Engineer: The target is glutathione S-transferase from Vitis.

Target sequence: MENPSLSLSSFLNISMKPGRMLPGCCLMIYERAKVRFWASFLNQQLFEDMGRVITSDGEAQEKATKDLFEKLTILEEGMKDFFPGGTPSINGENMGLLDILMYALFGPYKAHEEVLGMKMIDPERNSLLFSWVMALTELPVVKESTPPHEKLVALVQFIRQNALQSCVA

Starting nanobody, numbered sequentially like the target: QVQLVESGGGLVQAGGSLRLSCTASGRTSSILIAAWFRQAPGKEREFLATVIGSSGKAYYMDSVKGRFTISRDKGKNTVYLQMDSLKPEDTAVYYCTAFLDSDVYTLYWGQGTQVTVSS

Folding the sequences together gives this model.
């Protein structure tokens, strides 16, 4: 009786949720899922491939490199949703989750190039990703936290040499 | 609670086709983003393809591009992997993964479905 209006209100709220709230709510849910997906892709798929490229040679390295470059093409297409003008826009004071993971993977790209003799991030192959890495490396917080180039080269070489010695076993 | 269930696997001869299905069960949830992986015996799990967003744009690794097609149904609770021109090296357990609208912070995985391609 007095509660029928509360029951009707609850029913109307359920019925109205999809139509009234969907444009904003649905976009927010999809945007959150996109960030989570690409973070997982970076943190798992690309990290694994990068590791395999650094720690292998011969046919194994060629296969890992092909896989890495294919996934970078997929990543570039996905990142267009986040940089619709084609130019990365980064808050100079704060890095988001995707920025942090991208820097962790590709910030030392010059060290990778020096040790491996190949461009891991190539502006002709992946112009958006290259611009994104360049913008990240210019952030003051990144410059303050990044080891000198020679130390990064030594680290990549150390990891690679130890892995190549161990792979024969 | 919510589970992804793969089906449609089986034995097929080389050159044949299979269609895998991945359905969110236990609730009426929409699949926002889905991907397919596979794992052959003694090998690491391999990413194959993903379908993203309301537009349904799909991305493929070269090893399956042109042969496999990922898609979603109209109801958005089932994702498919159409596999054509199958080769013995496609033999693996196939897994689907998804983010659902009911919980965008959890990546759900299915239990896998076996695909065996005989020569």
């Amino acid at each position: 009786m007095e509660n029928p209006s509360l029951s009707l209100s609850s029913f109307l709220n359920i019925s109205m949720k999809p139509g009234r709230m969907l444009p904003g709510c649905c976009l927010m849910i999809y945007e959150r899922a996109k960030v989570r997906f690409w973070a997982s892709f970076l943190n798992q798929q690309l990290f694994e491939d990068m590791g395999r490229v650094i720690t292998s040679d011969g046919e194994a390295q060629e296969k890992a490199t092909k896989d890495l470059f294919e996934k970078l093409t997929i990543l570039e297409e996905g990142m267009k949703d986040f940089f619709p003008g084609g130019t990365p826009s980064i808050n100079g004071e704060n890095m988001g989750l995707l920025d942090i993971l991208m820097y962790a993977l590709f910030g030392p790209y010059k060290a990778h190039e020096e040790v491996l003799g190949m461009k891991m991030i190539d502006p002709e192959r992946n112009s958006l990703l290259f611009s994104w890495v360049m913008a990240l490396t210019e952030l003051p917080v990144v410059k303050e936290s990044t080891p000198p180039h020679e130390k990064l080269v030594a680290l990549v070489q150390f990891i690679r040499q130890n892995a190549l010695q161990s792979c024969v076993a | 609670q919510v589970q992804l269930v793969e089906s449609g696997g089986g034995l097929v001869q080389a050159g044949g086709s299979l269609r895998l299905s991945c359905t969110a069960s236990g609730r009426t949830s929409s699949i926002l983003i889905a991907a397919w992986f596979r794992q052959a015996p003694g090998k690491e799990r391999e990413f194959l393809a993903t379908v993203i967003g309301s537009s349904g744009k799909a991305y493929y690794m070269d090893s399956v591009k042109g042969r496999f097609t990922i898609s979603r149904d109209k109801g958005k609770n089932t994702v498919y992997l159409q596999m054509d021109s199958l080769k013995p090296e496609d033999t693996a357990v196939y897994y689907c993964t998804a983010f659902l609208d009911s919980d965008v912070y959890t990546l759900y995985w299915g239990q896998g479905t076996q695909v065996t391609v005989s020569s």

Analyst: Every structure and binding effect here is a prediction, not a measurement.

Engineer: The first step is L32P, in CDR1. The binder's Leu32 rests against target Ile29, Tyr30 and Ala33. How does proline fare?

Analyst: It ranks far lower than its parent, the starting design, and has no reliable binding pose. In this background, losing leucine's contacts or restricting the backbone may spoil the loop's fit.

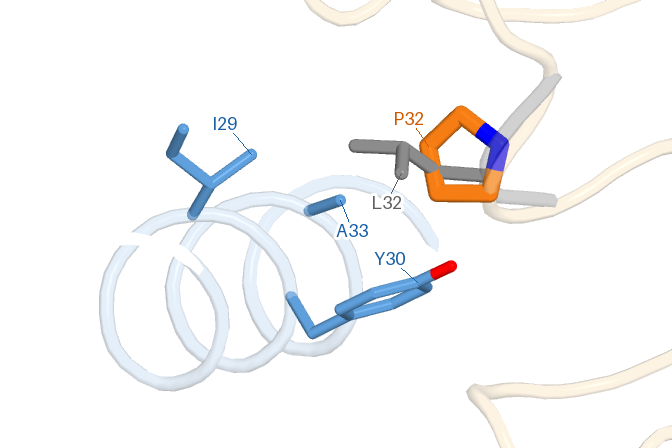
L32P is overlaid on the parent's pose near target Ile29, Tyr30 and Ala33, with the old side chain gray, the new one orange and target residues blue. Dashes in these pictures mark polar contacts in a single prediction; a bond that most other predictions lack is treated as absent in the text.

Engineer: What about Y59N, in CDR2? Tyr59 lies against target Ile74 and Glu77.

Analyst: That ranks far lower, with its placement uncertain. Asparagine is probably too small and polar to replace the ring's broad contact with the helix.

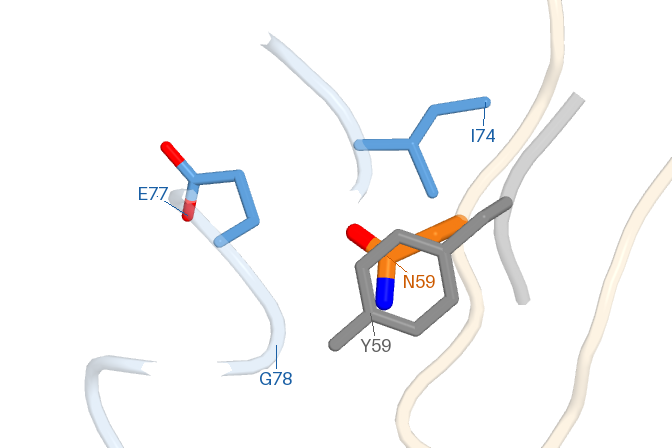
Y59N is shown with target Ile74, Glu77 and Gly78.

Engineer: T50D changes a CDR2 threonine that touches target Phe37. What happens?

Analyst: The variant ranks far lower, and its contacts cannot be assigned. Burying a charge against an aromatic ring is likely costly.

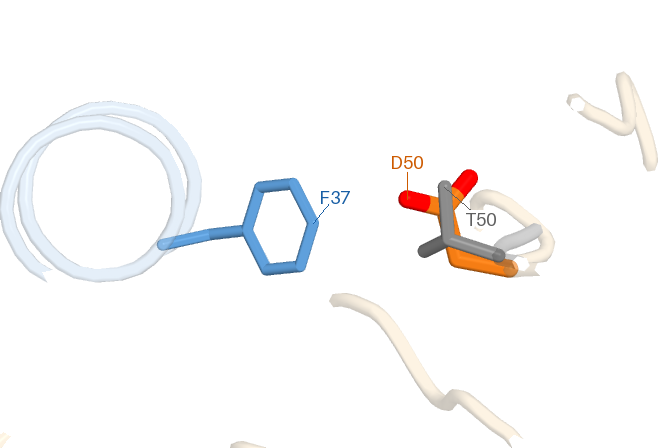
T50D is overlaid on the parent's pose beside target Phe37.

Engineer: Next is L32S/V104T/Y105H. Leu32 meets target Ile29, Tyr30 and Ala33, while in CDR3, Val104 touches target Ile29 and Tyr105 touches target Arg36.

Analyst: Together they rank lower, without a dependable pose. Less hydrophobic cover around target Ile29 could be responsible, but the swaps cannot be judged separately.

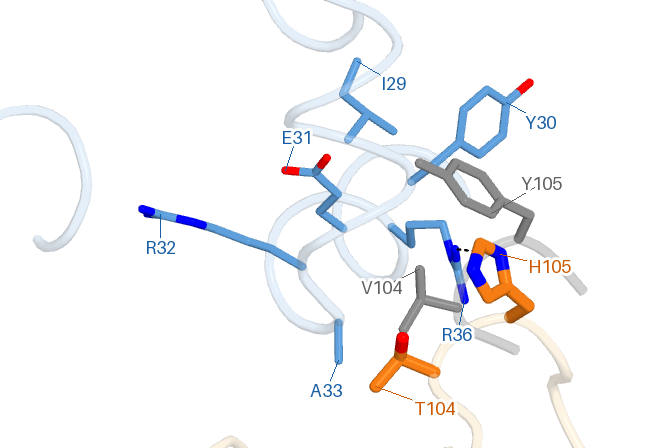
Y105H and V104T appear with target residues including Ile29, Arg32 and Arg36.

Engineer: And G53P? This CDR2 glycine only grazes target Tyr30.

Analyst: It ranks about level, so the parent stays. Proline also just brushes Tyr30. Binder Phe37 gains contact with target Gln45, while binder Ile52 loses target Phe37, changes that may offset each other.

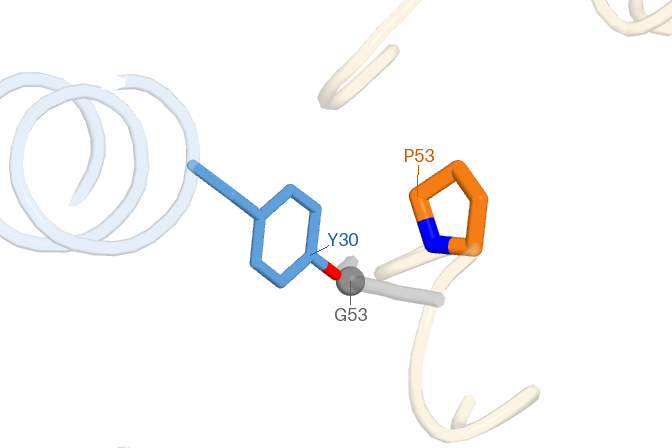
G53P is shown near target Tyr30, with the parent overlaid on the new pose.

Engineer: How about I52W? In CDR2, Ile52 sits against target Lys34, Phe37 and Trp38.

Analyst: Tryptophan ranks far lower. No trustworthy pose emerges, but its double ring may be too large for the space that isoleucine fills.

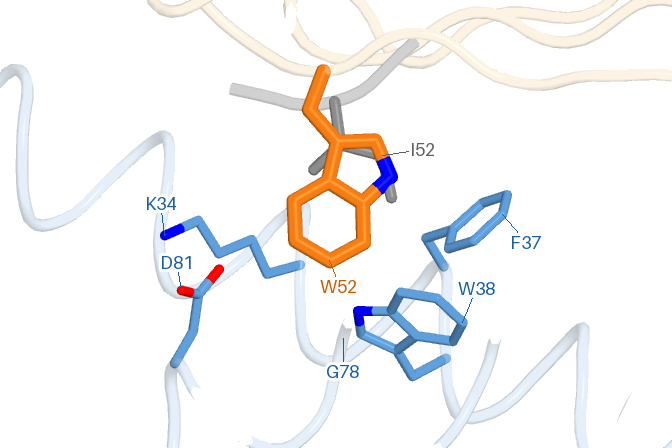
I52W is overlaid on the parent's pose near target Lys34, Phe37 and Trp38.

Engineer: Now S54I/Y59H/Y105W. Ser54 in CDR2 skims target Tyr30, Tyr59 covers target Ile74 and Glu77, and Tyr105 meets target Arg36.

Analyst: This combination ranks far lower, and its binding position is unresolved. Losing Tyr59 is a plausible cause, given Y59N, though either other swap could contribute.

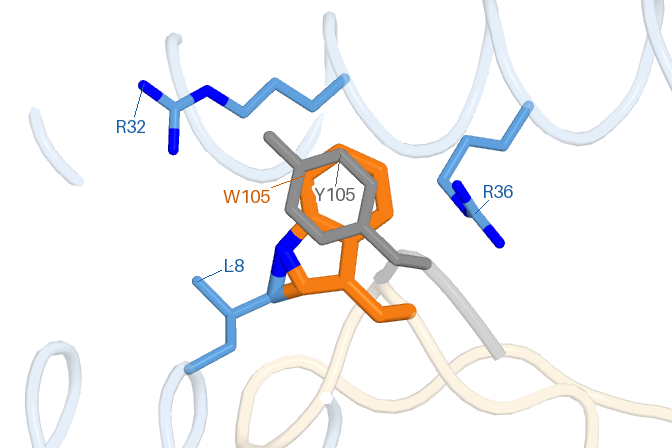
Y105W is shown with target Leu8, Arg32 and Arg36.

Engineer: L32Y puts a ring where leucine touches target Ile29, Tyr30 and Ala33. How does it compare?

Analyst: It ranks far lower than the parent. Its contacts are uncertain, but tyrosine may be too bulky to sit this close to the helix.

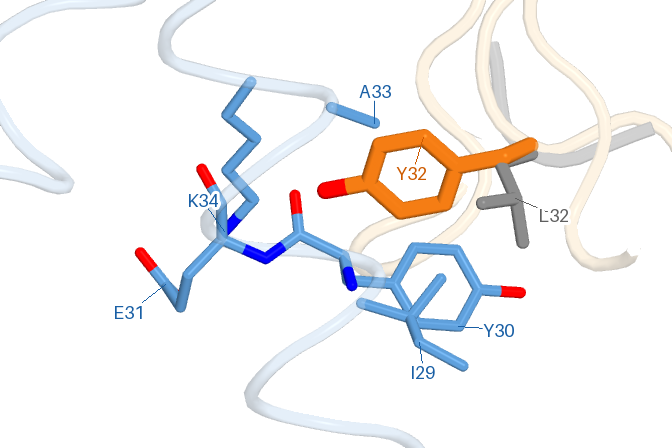
L32Y is overlaid on the parent's pose near target Ile29, Tyr30, Ala33 and Lys34.

Engineer: What of L32W/I52M/V104W? Leu32 and Val104 share target Ile29, with Leu32 also on Tyr30 and Ala33. Binder Ile52 contacts target Lys34, Phe37 and Trp38.

Analyst: The set ranks far lower and cannot be placed reliably. The tryptophans may crowd the helix around target Ile29, although no swap is isolated.

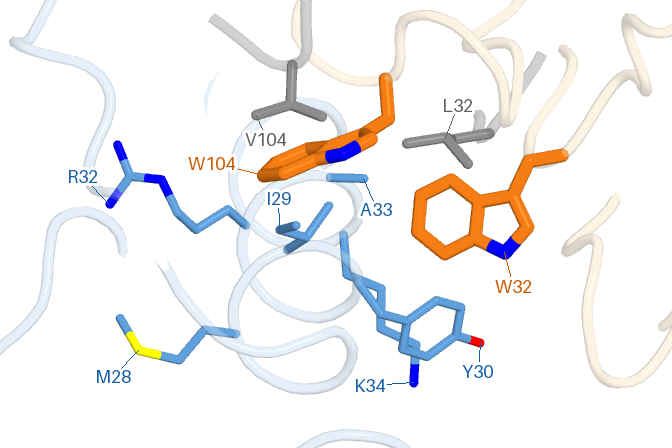
V104W and L32W appear with target residues including Ile29, Tyr30, Arg32 and Ala33.

Engineer: T50N puts a neutral amide where threonine touches target Phe37. What is the result?

Analyst: It ranks far lower, with no clear pose. Charge alone therefore seems not to explain T50D. Both replacements lack threonine's methyl group and branching near the backbone, which may suit the ring.

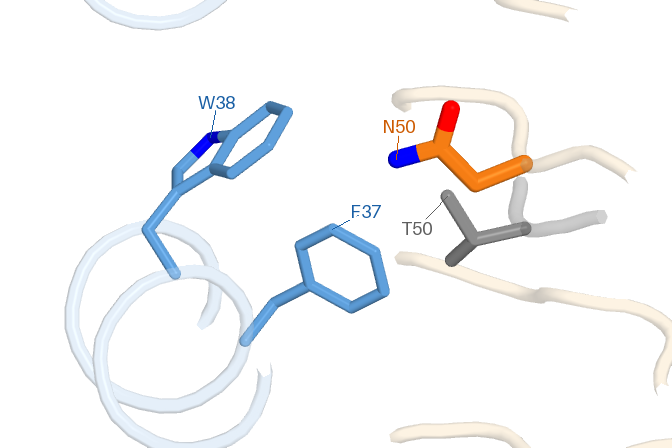
T50N is shown beside target Phe37 and Trp38.

Engineer: Next is I33A, in CDR1. Binder Ile33 contacts target Ala33, Lys34 and Phe37.

Analyst: This ranks far higher and becomes the parent. The new alanine only brushes target Ala33 and Phe37, but in the framework, binder Phe37 now meets target Gln45 and binder Glu44 settles against target Arg52. Isoleucine may have been propping the surfaces apart, so trimming it could let the whole binder seat better.

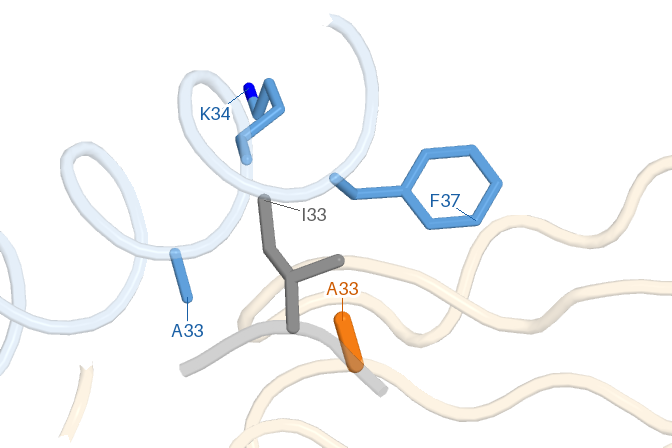
I33A is shown with target Ala33, Lys34 and Phe37.

Engineer: What does Y105E do? In this parent, Tyr105 lies against target Leu12 and Arg36.

Analyst: Glutamate ranks higher and is carried forward alongside I33A. It forms salt bridges with target Arg32 and Arg36, suggesting that this basic patch prefers a negative charge to an aromatic ring.

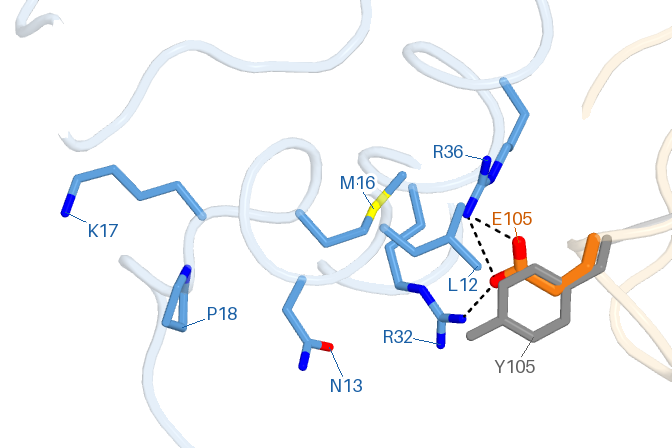
Y105E appears with target residues including Leu12, Arg32 and Arg36.

Engineer: And L32F? Leu32 still touches target Ile29, Tyr30 and Ala33.

Analyst: Phenylalanine ranks far lower, leaving the pose in doubt. Taken with L32Y, this points to ring bulk as the likely problem, more than tyrosine's hydroxyl.

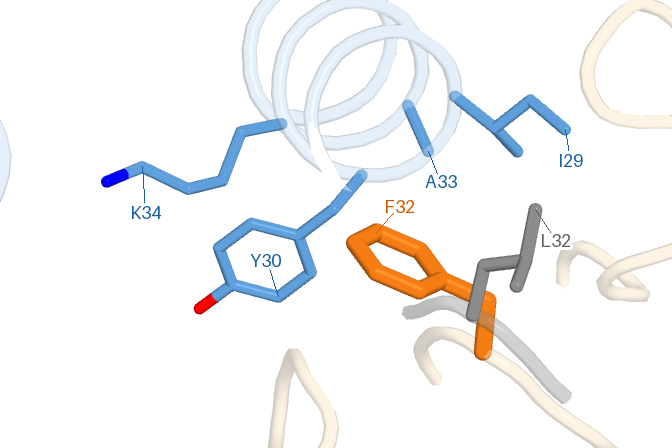
L32F is shown with target Ile29, Tyr30, Ala33 and Lys34.

Engineer: Now L32P/I52L/L107E. Leu32 has those same contacts, Ile52 currently touches target Phe37 and Trp38, and Leu107 in CDR3 just reaches target Ser40 and Gln44.

Analyst: The combination ranks higher and becomes the parent. Pro32 rests on target Tyr30 and Ala33, Leu52 contacts target Lys34 as well as Phe37 and Trp38, and Glu107 hydrogen-bonds to target Ser40. Binder Ala33, Phe47 and Met61 gain contact with target Ala33, Phe37 and Ile74, respectively, while binder Lys76 loses a hydrogen bond to target Tyr30.

L32P alone ranks far lower in the starting design, so its effect appears to depend on context. The smaller neighbor at binder position 33 may accommodate proline, or the other swaps may outweigh its cost. None can be credited alone.

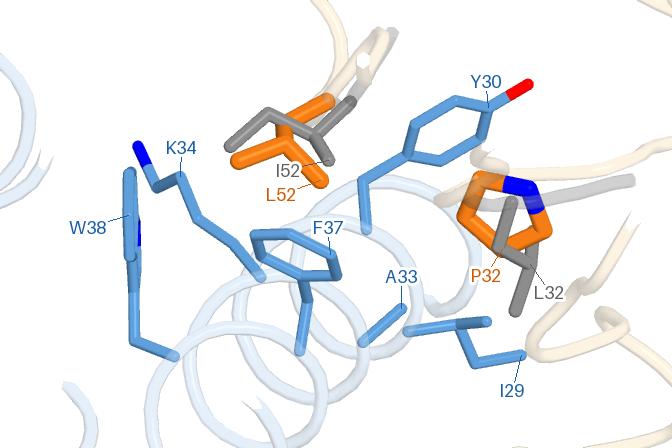
L32P and I52L appear with target residues including Tyr30, Ala33, Lys34, Phe37 and Trp38.

Engineer: What about E105D? In this parent, Glu105 forms a salt bridge with target Arg32.

Analyst: The two rank about the same, so glutamate stays. Aspartate pairs with target Arg32 and Arg36 and also lies against Arg36. The added contacts bring no clear gain, so charge may matter more than length here.

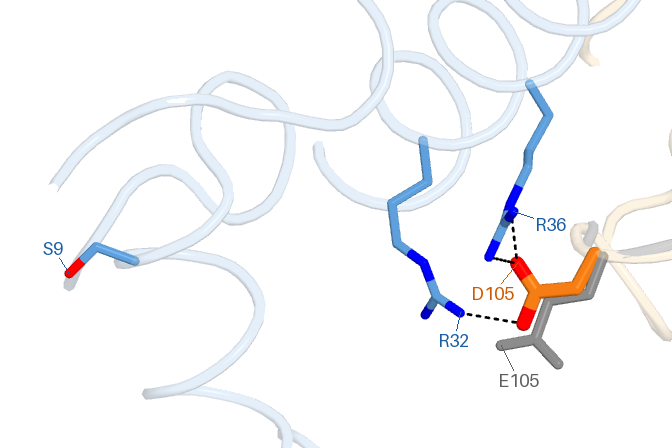
E105D is shown with target Ser9, Arg32 and Arg36.

Engineer: Which design is best overall?

Analyst: The one carrying L32P/I33A/I52L/Y105E/L107E. It ranks far higher than the start, and its interface is predicted with confidence.

Its sequence: QVQLVESGGGLVQAGGSLRLSCTASGRTSSIPAAAWFRQAPGKEREFLATVLGSSGKAYYMDSVKGRFTISRDKGKNTVYLQMDSLKPEDTAVYYCTAFLDSDVETEYWGQGTQVTVSS

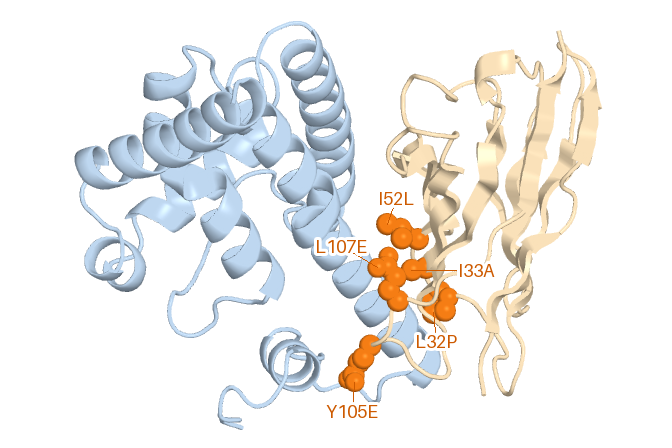
The whole final complex is shown with the target pale blue, the binder pale orange and side chains that differ from the start as orange spheres.

Engineer: What does this target want from a binder?

Analyst: The predictions favor a close, largely nonpolar fit around target Phe37, supplied by binder Phe47, Thr50, Leu52 and Phe99. Binder Tyr59 and Met61 extend that surface onto the helix bearing target Ile74, and Val104 covers target Ile29. CDR1 does best with compact side chains: alanine at 33, and leucine at 32 or, in the final combination, proline.

Around this core, the predictions favor an acidic side chain at binder position 105, facing target Arg32 and Arg36. The best design also pairs Glu44 with target Arg52 and Glu107 with target Ser40, though neither contribution is isolated.

On the binder, they argue against aromatic rings at 32, tryptophan at 52, aspartate or asparagine at 50, and trading Tyr59 for a small polar residue.